The target is a class I SAM-dependent methyltransferase from Bacillaceae, and the sequence used here may be just one domain of the protein. The site is a surface built from helices, strands and the loops between them, where aromatic and other nonpolar side chains lie among polar and charged ones. The binder is a nanobody (VHH) of 124 residues.

Target sequence: MNEFDALFSNAILHWVKEADEALHCIYRSLKQGGRFVAEFGGKGNVQLITSEIINQLKSLNANYKEENFPWYFPSICEYSSLMDKSRFRVTFAQHFDRPTALEGENGLRNWITMFAGNMFRNIDEDIQEAAIRNAENNLKEVLYSNGSWTADYKRIRVVGIKE

Starting nanobody: EVQLVESGGGLVQPGGSLRLSCAASGRTFSVEAKGWYRQAPGKGRELVAGINVIDGWTGYADSVKGRFTISRDNAKNTLYLQMNSLRPEDTAVYYCAFVEDDPDPSGPGLIYYWGQGTLVTVSS

Here is the predicted structure of the unmutated complex.
Amino acid sequence: MNEFDALFSNAILHWVKEADEALHCIYRSLKQGGRFVAEFGGKGNVQLITSEIINQLKSLNANYKEENFPWYFPSICEYSSLMDKSRFRVTFAQHFDRPTALEGENGLRNWITMFAGNMFRNIDEDIQEAAIRNAENNLKEVLYSNGSWTADYKRIRVVGIKE
Amino acid sequence: EVQLVESGGGLVQPGGSLRLSCAASGRTFSVEAKGWYRQAPGKGRELVAGINVIDGWTGYADSVKGRFTISRDNAKNTLYLQMNSLRPEDTAVYYCAFVEDDPDPSGPGLIYYWGQGTLVTVSS
């Protein structure tokens, strides 16, 4: 496949739990000396939100399964090691906070509905609603200010070279 | 840049059905979620239904569960909302939205693209 001089990825790789397989595909797609650049959710990304959802599901005796967590959020150490094993020379890695405003009074509920629905797989709808409502109440002191919610995004950004 | 155009609104009796469409054009590489919002007169805009672009998971507001269905046709780059068993309180302007992760690290984090809206009136 060695067809590309560079490959850029934004906001995709945290959805791909088989990260080594994804890196293998990226490696095969690049020409020798090609550049891989990616930014996605890193370690701790939306942890305030996701930990509260999990805590509420457990306290409501829901059957939450860890495989229903939709994302892969690696540290610099974890992902750089995987890139190195996948034959990339890592030339840049950064982990940074990116607090992200969520639109409107229902911003957290809307975010959960659009992005985190898989966490509620095989859970009764009344329990789902209770967990979301309780999470909103508990997170309001930390994530809600001046009519707006803030998601606790954290990002990882990496650059690697195919040698 | 993404442009969204809604259609399919109109006047319908209680208990009736409508199907809304949202035709999208432009670049959609970083879009992570799509949704239908509605805004009744004097009220804020509320999410009615959402679909995650990556895993296909759909979510609904409690007020519409079992009555509304969100779907998509990727070949036509179109998002749909099937609305059944309509009630007078469903009367609103319905908006299609695409939610994109902003690749600029100095930007807002999420970018919302909105259509112009399509009016749904449920009245006897």
């Amino acid at each position: 496949m060695n067809e590309f001089d560079a490959l850029f990825s934004n906001a995709i790789l945290h959805w791909v739990k088989e990260a080594d397989e994804a890196l293998h595909c990226i490696y095969r797609s690049l020409k020798q000396g090609g550049r891989f650049v990616a930014e996605f959710g890193g370690k701790g990304n939306v942890q305030l939100i996701t930990s509260e959802i999990i805590n509420q599901l457990k306290s409501l005796n829901a059957n939450y399964k860890e495989e229903n967590f939709p994302w892969y959020f690696p540290s610099i150490c974890e992902y750089s090691s995987l890139m190195d094993k996948s034959r990339f020379r890592v030339t840049f890695a950064q982990h940074f906070d990116r607090p992200t405003a969520l639109e409107g009074e229902n911003g957290l509920r809307n975010w959960i509905t659009m992005f985190a629905g898989n966490m509620f797989r095989n859970i009764d709808e009344d329990i789902q609603e209770a967990a979301i409502r309780n999470a909103e109440n508990n997170l309001k002191e930390v994530l809600y200010s001046n009519g707006s919610w803030t998601a606790d995004y954290k990002r990882i950004r990496v650059v690697g070279i195919k040698e | 840049e993404v442009q969204l155009v809604e259609s399919g609104g109109g006047l319908v009796q209680p208990g009736g059905s409508l199907r809304l469409s949202c035709a999208a054009s432009g670049r959609t590489f970083s879009v992570e979620a799509k949704g239908w919002y509605r805004q009744a007169p004097g009220k804020g805009r509320e999410l009615v239904a959402g679909i995650n672009v990556i895993d296909g998971w759909t979510g609904y507001a409690d007020s519409v569960k079992g009555r509304f269905t969100i779907s998509r046709d990727n070949a036509k780059n179109t998002l749909y909302l099937q609305m059944n068993s309509l009630r007078p309180e469903d009367t609103a302007v319905y908006y299609c939205a695409f939610v994109e992760d902003d690749p600029d690290p100095s930007g807002p984090g999420l970018i919302y693209y909105w259509g112009q809206g399509t009016l749904v009136t449920v009245s006897s």

Residues are numbered sequentially along each chain, without an antibody numbering scheme. All structures and binding effects described here are model predictions, and experiments might show something different.

In the starting complex, the target's helical residues Met114 and Phe115 are covered by the binder's Ala33 in CDR1 and Val99 in CDR3, with framework Leu47 also against Met114. CDR2 lies over the target's Trp15 and Asn118, while CDR3 reaches its Asn10, Arg98, Thr100 and Arg155. In each round, a script makes one substitution in the working design, the best nanobody up to that point.

## Round 1: P108N

P108N, in CDR3, leaves predicted binding about the same. The binder's Pro108 only grazes the target's Thr100 and Ala101, and asparagine does likewise. Elsewhere, the binder's Ser30 and Glu32 gain hydrogen bonds to the target's Asn10 and Trp15, respectively, while the CDR3 backbone loses its bonds to the target's Arg98. These shifts bring no net advantage, and the working design keeps proline.

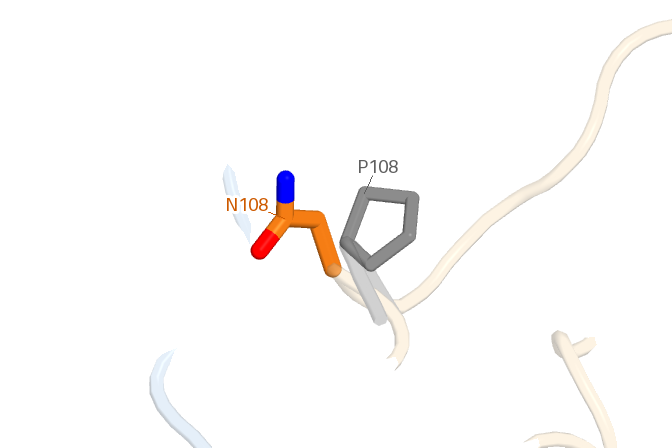
Close-up of P108N, with the old side chain in gray and the new one in orange; target residues are blue in these views, but none is near enough to be drawn here. Each close-up shows one of several predicted models, with close polar atoms joined by dashes; the text goes by what most predictions agree on, which may be fewer bonds.

## Round 2: S30G

With S30G in CDR1, predicted binding is essentially unchanged. In this model the binder's Ser30 makes only marginal contact with the target's Asn10, and glycine has no consistent contact at all. Removing so lightly engaged a side chain apparently costs little. Serine stays.

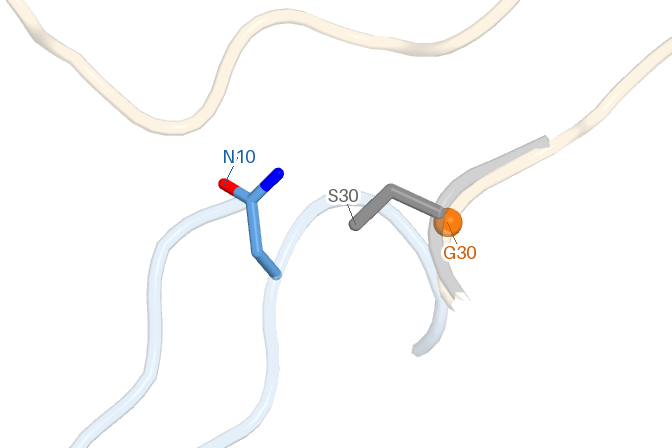
Close-up of S30G with the target's Asn10.

## Round 3: N52Y

N52Y, in CDR2, makes predicted binding much weaker. The binder's Asn52 rests against the target's Trp15 and hydrogen-bonds to the backbone of its Met114. With tyrosine, the nanobody cannot be placed reliably, so the new contacts are unknown. A plausible reading is that a short amide fits this space and reaches the backbone, whereas a bulky phenol ring does neither. Asparagine is retained.

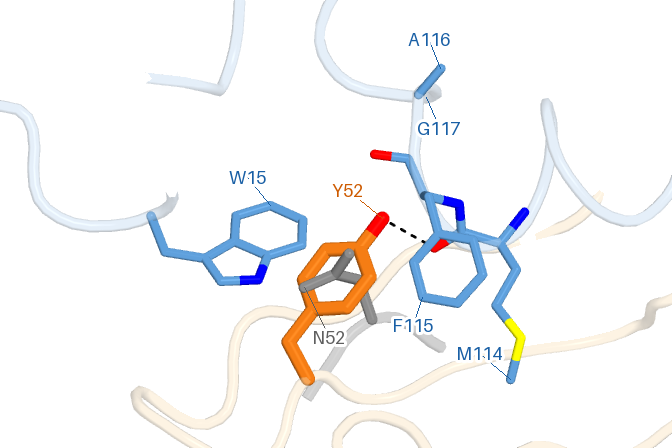
Close-up of N52Y with the target's Trp15, Met114, Phe115, Ala116 and Gly117.

## Round 4: P108R

Predicted binding holds level with P108R. Arginine brushes the target's Pro99 as well as the Thr100 and Ala101 that proline skims, but forms no firm contact. The binder's Ser30 gains a hydrogen bond to the target's Asn10, and its Glu32 bonds to the target's His14 and Trp15, while the backbone of its Asp104 releases the target's Arg98. Proline, asparagine and arginine all fare alike, which suggests that position 108 is peripheral. The substitution is not adopted.

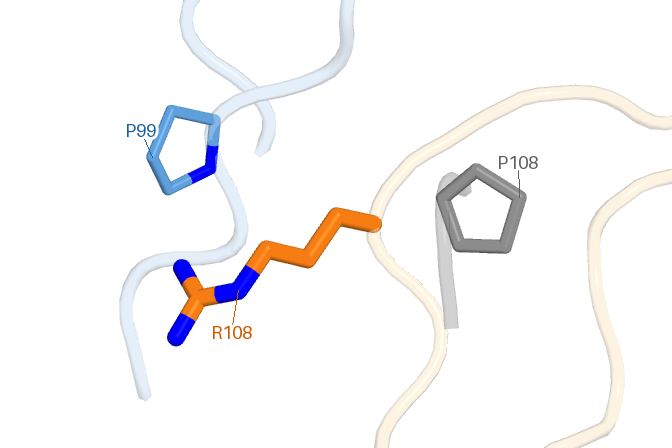
Close-up of P108R with the target's Pro99.

## Round 5: D102M

D102M, in CDR3, has no clear effect on predicted binding. The binder's residue 102 hydrogen-bonds to the target's Arg98 through its backbone, which methionine supplies as well as aspartate does. Nearby, the binder's Pro103 settles against the target's Asn10, while its Asp101 loses a hydrogen bond to that residue and its Asp104 loses the backbone bond to Arg98. The negative charge at 102 seems dispensable, but replacing it gains nothing, so aspartate remains.

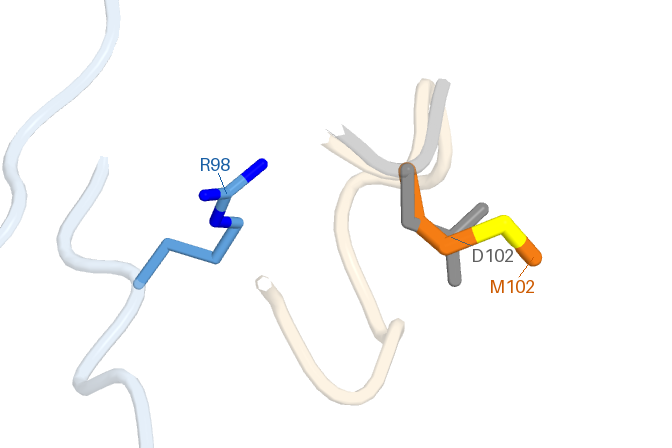
Close-up of D102M with the target's Arg98.

## Round 6: I54F

I54F, in CDR2, makes predicted binding stronger. The binder's Ile54 lies against the target's Trp15 alone, whereas phenylalanine keeps that contact and extends to the target's Ile12. The ring offers a broad, flat nonpolar face, well suited to a patch formed by an indole and an aliphatic side chain. Covering more of this patch is the likely source of the gain, and Phe54 enters the working design.

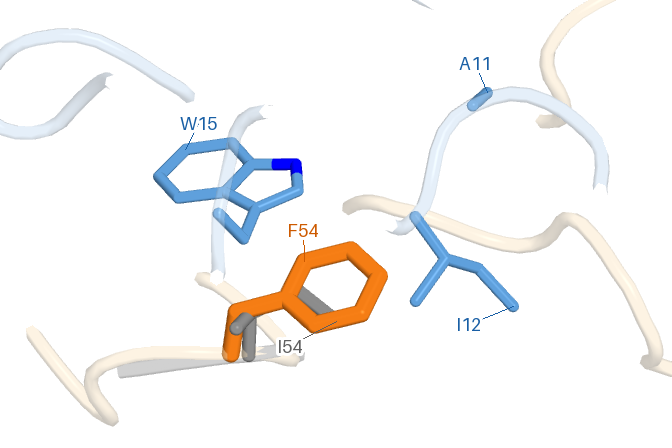
Close-up of I54F with the target's Ala11, Ile12 and Trp15.

## Round 7: F54T

Predicted binding is weaker with F54T. Threonine still meets the target's Trp15 but gives up the contact that phenylalanine makes with its Ile12. Being shorter and partly polar, it probably leaves more of the hydrophobic patch exposed. The binder's Tyr112 picks up contact with the target's Glu103, which does not make up the difference. Phenylalanine is kept.

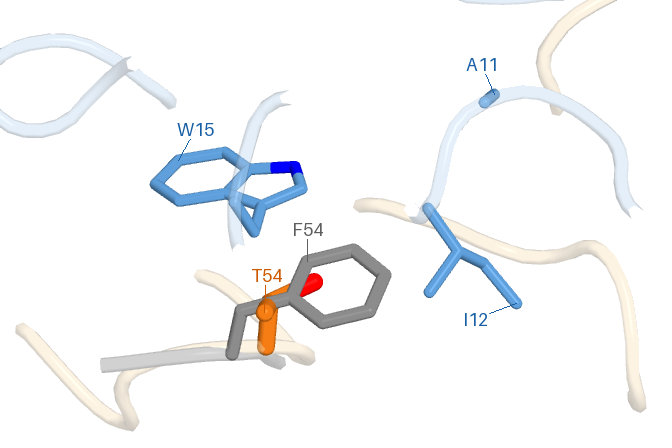
Close-up of F54T with the target's Ala11, Ile12 and Trp15.

## Round 8: D55T

D55T, the next position along CDR2, yields stronger predicted binding. The binder's Asp55 hydrogen-bonds to the target's Asn118 in the starting complex, but in the working design it has only glancing contact with Asn118 and Trp15. Threonine fits snugly against both, and the binder's Trp57 now also reaches the target's Phe120. A neutral side chain with a methyl group plausibly suits the edge of an indole better than a carboxylate, which is costly to strip of water. The working design now carries Phe54 and Thr55.

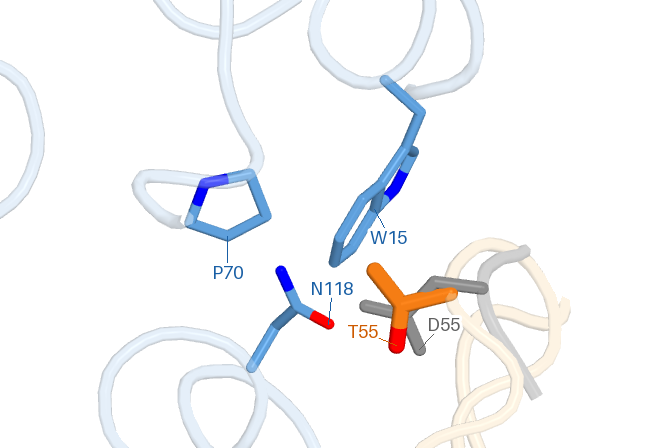
Close-up of D55T with the target's Trp15, Pro70 and Asn118.

## Round 9: G35H

G35H, in CDR1, leads to far weaker predicted binding. The binder's Gly35 scarcely meets the target's Met114, and histidine presses directly against it. At the same time, hydrogen bonds present in the working design disappear: those from the binder's Ser30 to the target's Asn10, including its backbone, and from the binder's Glu32 to the target's His14. Glycine may provide clearance for Met114, so that a ring here disturbs the seating of CDR1. An added contact can cost more than it brings, and glycine stays.

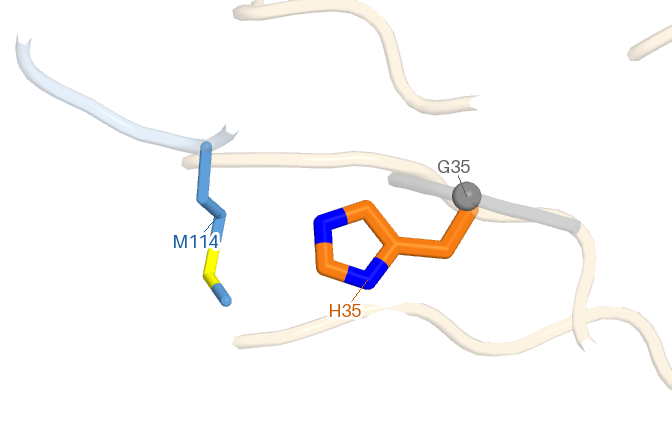
Close-up of G35H with the target's Met114.

## Round 10: E32F

When E32F is made in CDR1, predicted binding becomes weaker. The binder's Glu32 lies against the target's Trp15 and Phe115 while hydrogen-bonding to its His14 and Trp15. Phenylalanine preserves the packing but cannot accept those bonds. The binder's Asp101 also loses its hydrogen bond to the target's Asn10, which the binder's Pro103 now touches. Although the surroundings are aromatic, histidine and tryptophan carry ring NH groups, and these appear to favor a polar partner. The working design retains glutamate.

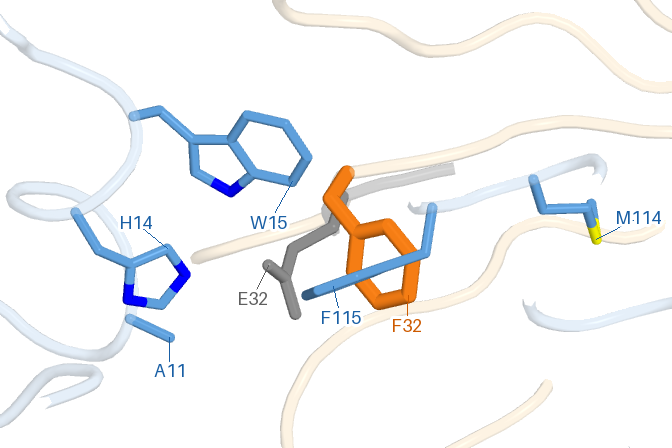
Close-up of E32F with the target's Ala11, His14, Trp15, Met114 and Phe115.

## Round 11: F54I

F54I restores the original residue, now beside Thr55, and predicted binding is weaker. Isoleucine holds on to the target's Trp15 but loses its Ile12. The hydrogen bonds from the binder's Ser30 and Glu32 to the target's Asn10 and His14 also lapse, although the binder's Leu110 gains contact with the target's Phe115. Since both isoleucine and threonine fall short, nonpolar character alone seems insufficient, and the reach of the ring probably matters. Phe54 remains.

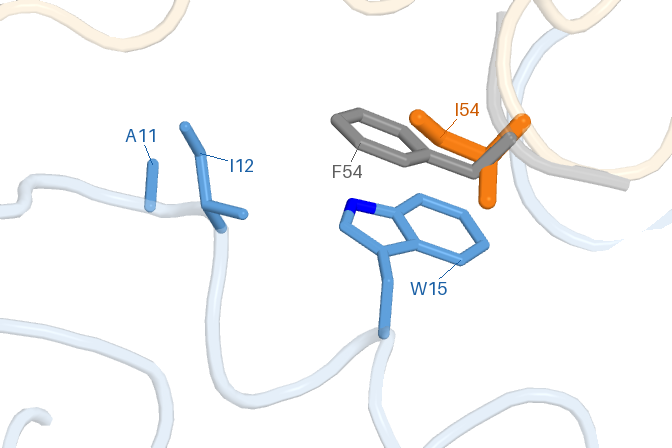
Close-up of F54I with the target's Ala11, Ile12 and Trp15.

## Round 12: P105A

P105A, in CDR3, makes no appreciable difference to predicted binding. The binder's Pro105 skims the target's Arg98 and Arg157, and alanine skims only Arg157. The binder's Pro103 gains contact with the target's Asn10. Neither the light contact nor the rigidity of proline at 105 appears important, and the working design is unchanged.

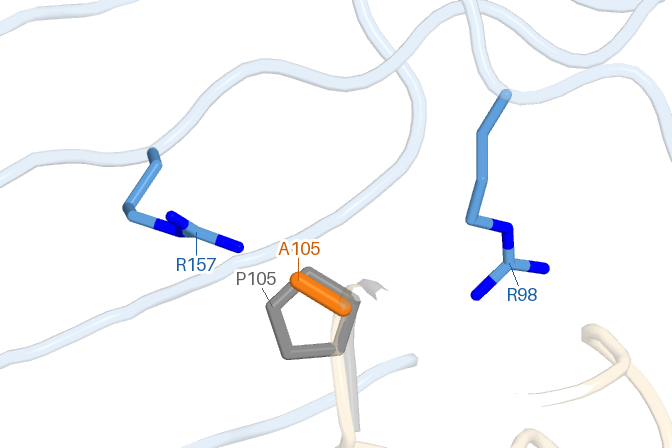
Close-up of P105A with the target's Arg98 and Arg157.

## Round 13: L110P

Weaker predicted binding follows from L110P in CDR3. The binder's Leu110 rests on the target's Thr100, whereas proline lies against its Leu102, and the binder's Pro108 forms a backbone-to-backbone hydrogen bond with the target's Ala101. The CDR1 hydrogen bonds from Ser30 to the target's Asn10 and from Glu32 to its His14 are lost. Proline restricts the backbone, so it may reshape CDR3 and shift the binder in a way the new contacts do not repay. Leucine is kept.

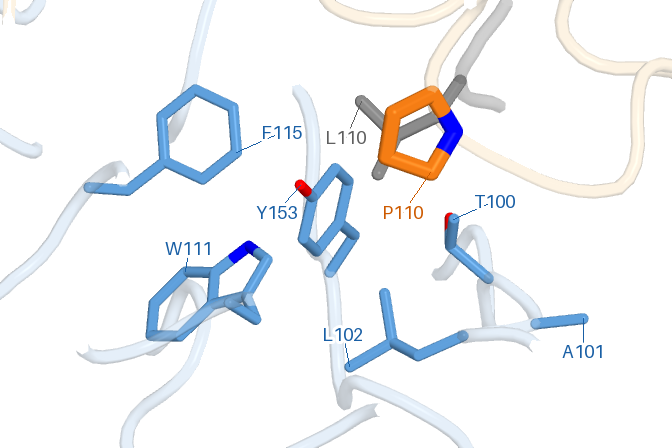
Close-up of L110P with the target's Thr100, Ala101, Leu102, Trp111, Phe115 and Tyr153.

## Round 14: D102E

Predicted binding stays much as it is with D102E. Glutamate keeps the charge and adds a methylene group, but the contact with the target's Arg98 is still a hydrogen bond from the binder's backbone. Together with the methionine result, this suggests that the side chain at 102 matters little. The substitution is not carried forward.

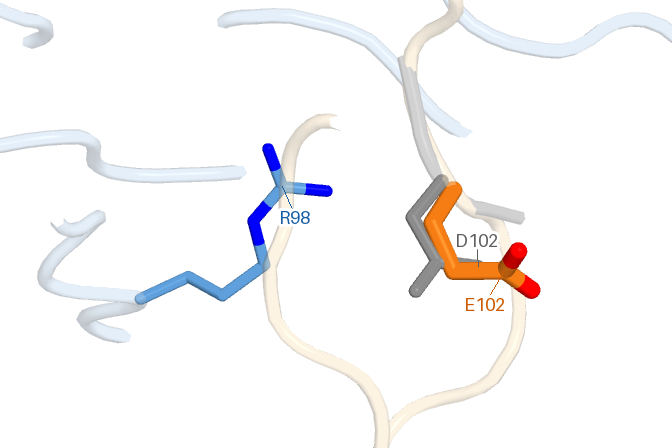
Close-up of D102E with the target's Arg98.

## Round 15: W57T

W57T, in CDR2, leaves predicted binding at a similar level. The binder's Trp57 spreads across the target's Gly117, Asn118, Phe120 and Arg121. Threonine covers only Gly117 and Asn118 but adds a hydrogen bond to Asn118, and the binder's Glu32 gains contact with the target's Ala11. The new interactions may offset the lost surface, or the outer contacts of the indole may contribute little. Tryptophan stays.

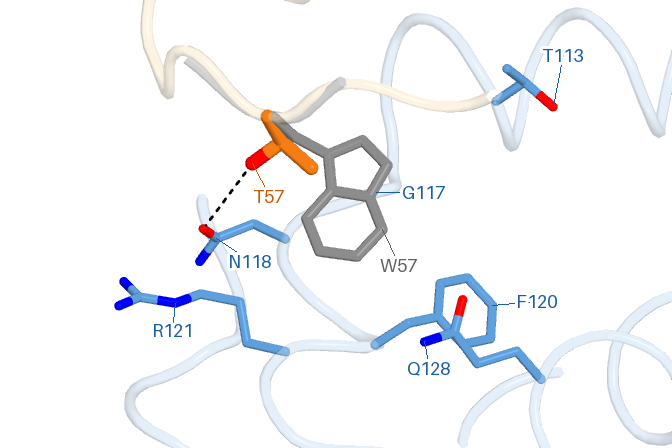
Close-up of W57T with the target's Thr113, Gly117, Asn118, Phe120, Arg121 and Gln128.

## The resulting design

The best design overall is the one reached in round 8, which carries I54F and D55T. Its predicted binding is much stronger than that of the starting nanobody, and its interface is modelled with confidence.

Final nanobody: EVQLVESGGGLVQPGGSLRLSCAASGRTFSVEAKGWYRQAPGKGRELVAGINVFTGWTGYADSVKGRFTISRDNAKNTLYLQMNSLRPEDTAVYYCAFVEDDPDPSGPGLIYYWGQGTLVTVSS

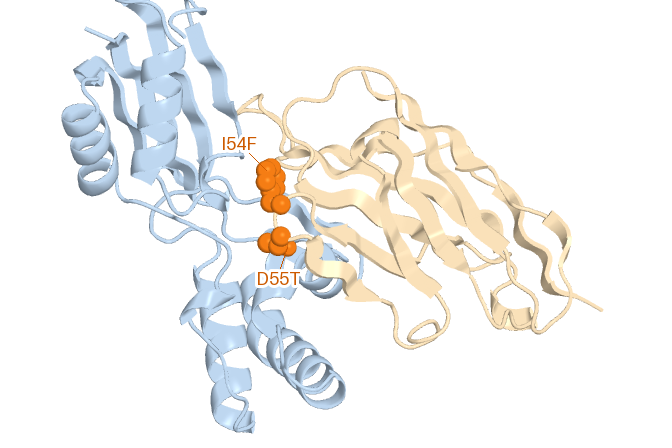
The whole final complex, with the target in pale blue, the binder in pale orange and the side chains that differ from the start as orange spheres.

## What this target wants from a binder

The predictions favor close, chemically varied coverage of the target's Trp15 and its neighbors. On the binder, that means an aromatic ring at 54 that also reaches the target's Ile12, a small neutral residue such as threonine at 55, and a compact amide at 52 that bonds to the backbone of the target's Met114. At 32 they favor glutamate, which can both pack and accept hydrogen bonds from the target's His14 and Trp15. Glycine at 35 and leucine at 110 are preferred to the alternatives tried.

The modelled interface also relies on the binder's Ala33, Leu47 and Val99 around the target's Met114, and on a salt bridge from the binder's Asp101 to the target's Arg155, though none of these positions is varied. The like charges of the binder's Asp62 and the target's Glu129 remain close together, also untested. Binder positions 30, 57, 102, 105 and 108 accept the replacements tried without a clear predicted gain or loss.

The predictions argue most strongly against bulky rings at binder positions 35 and 52, both beside the target's Met114. They also disfavor a purely nonpolar ring at 32, a smaller side chain at 54, aspartate at 55 and proline at 110.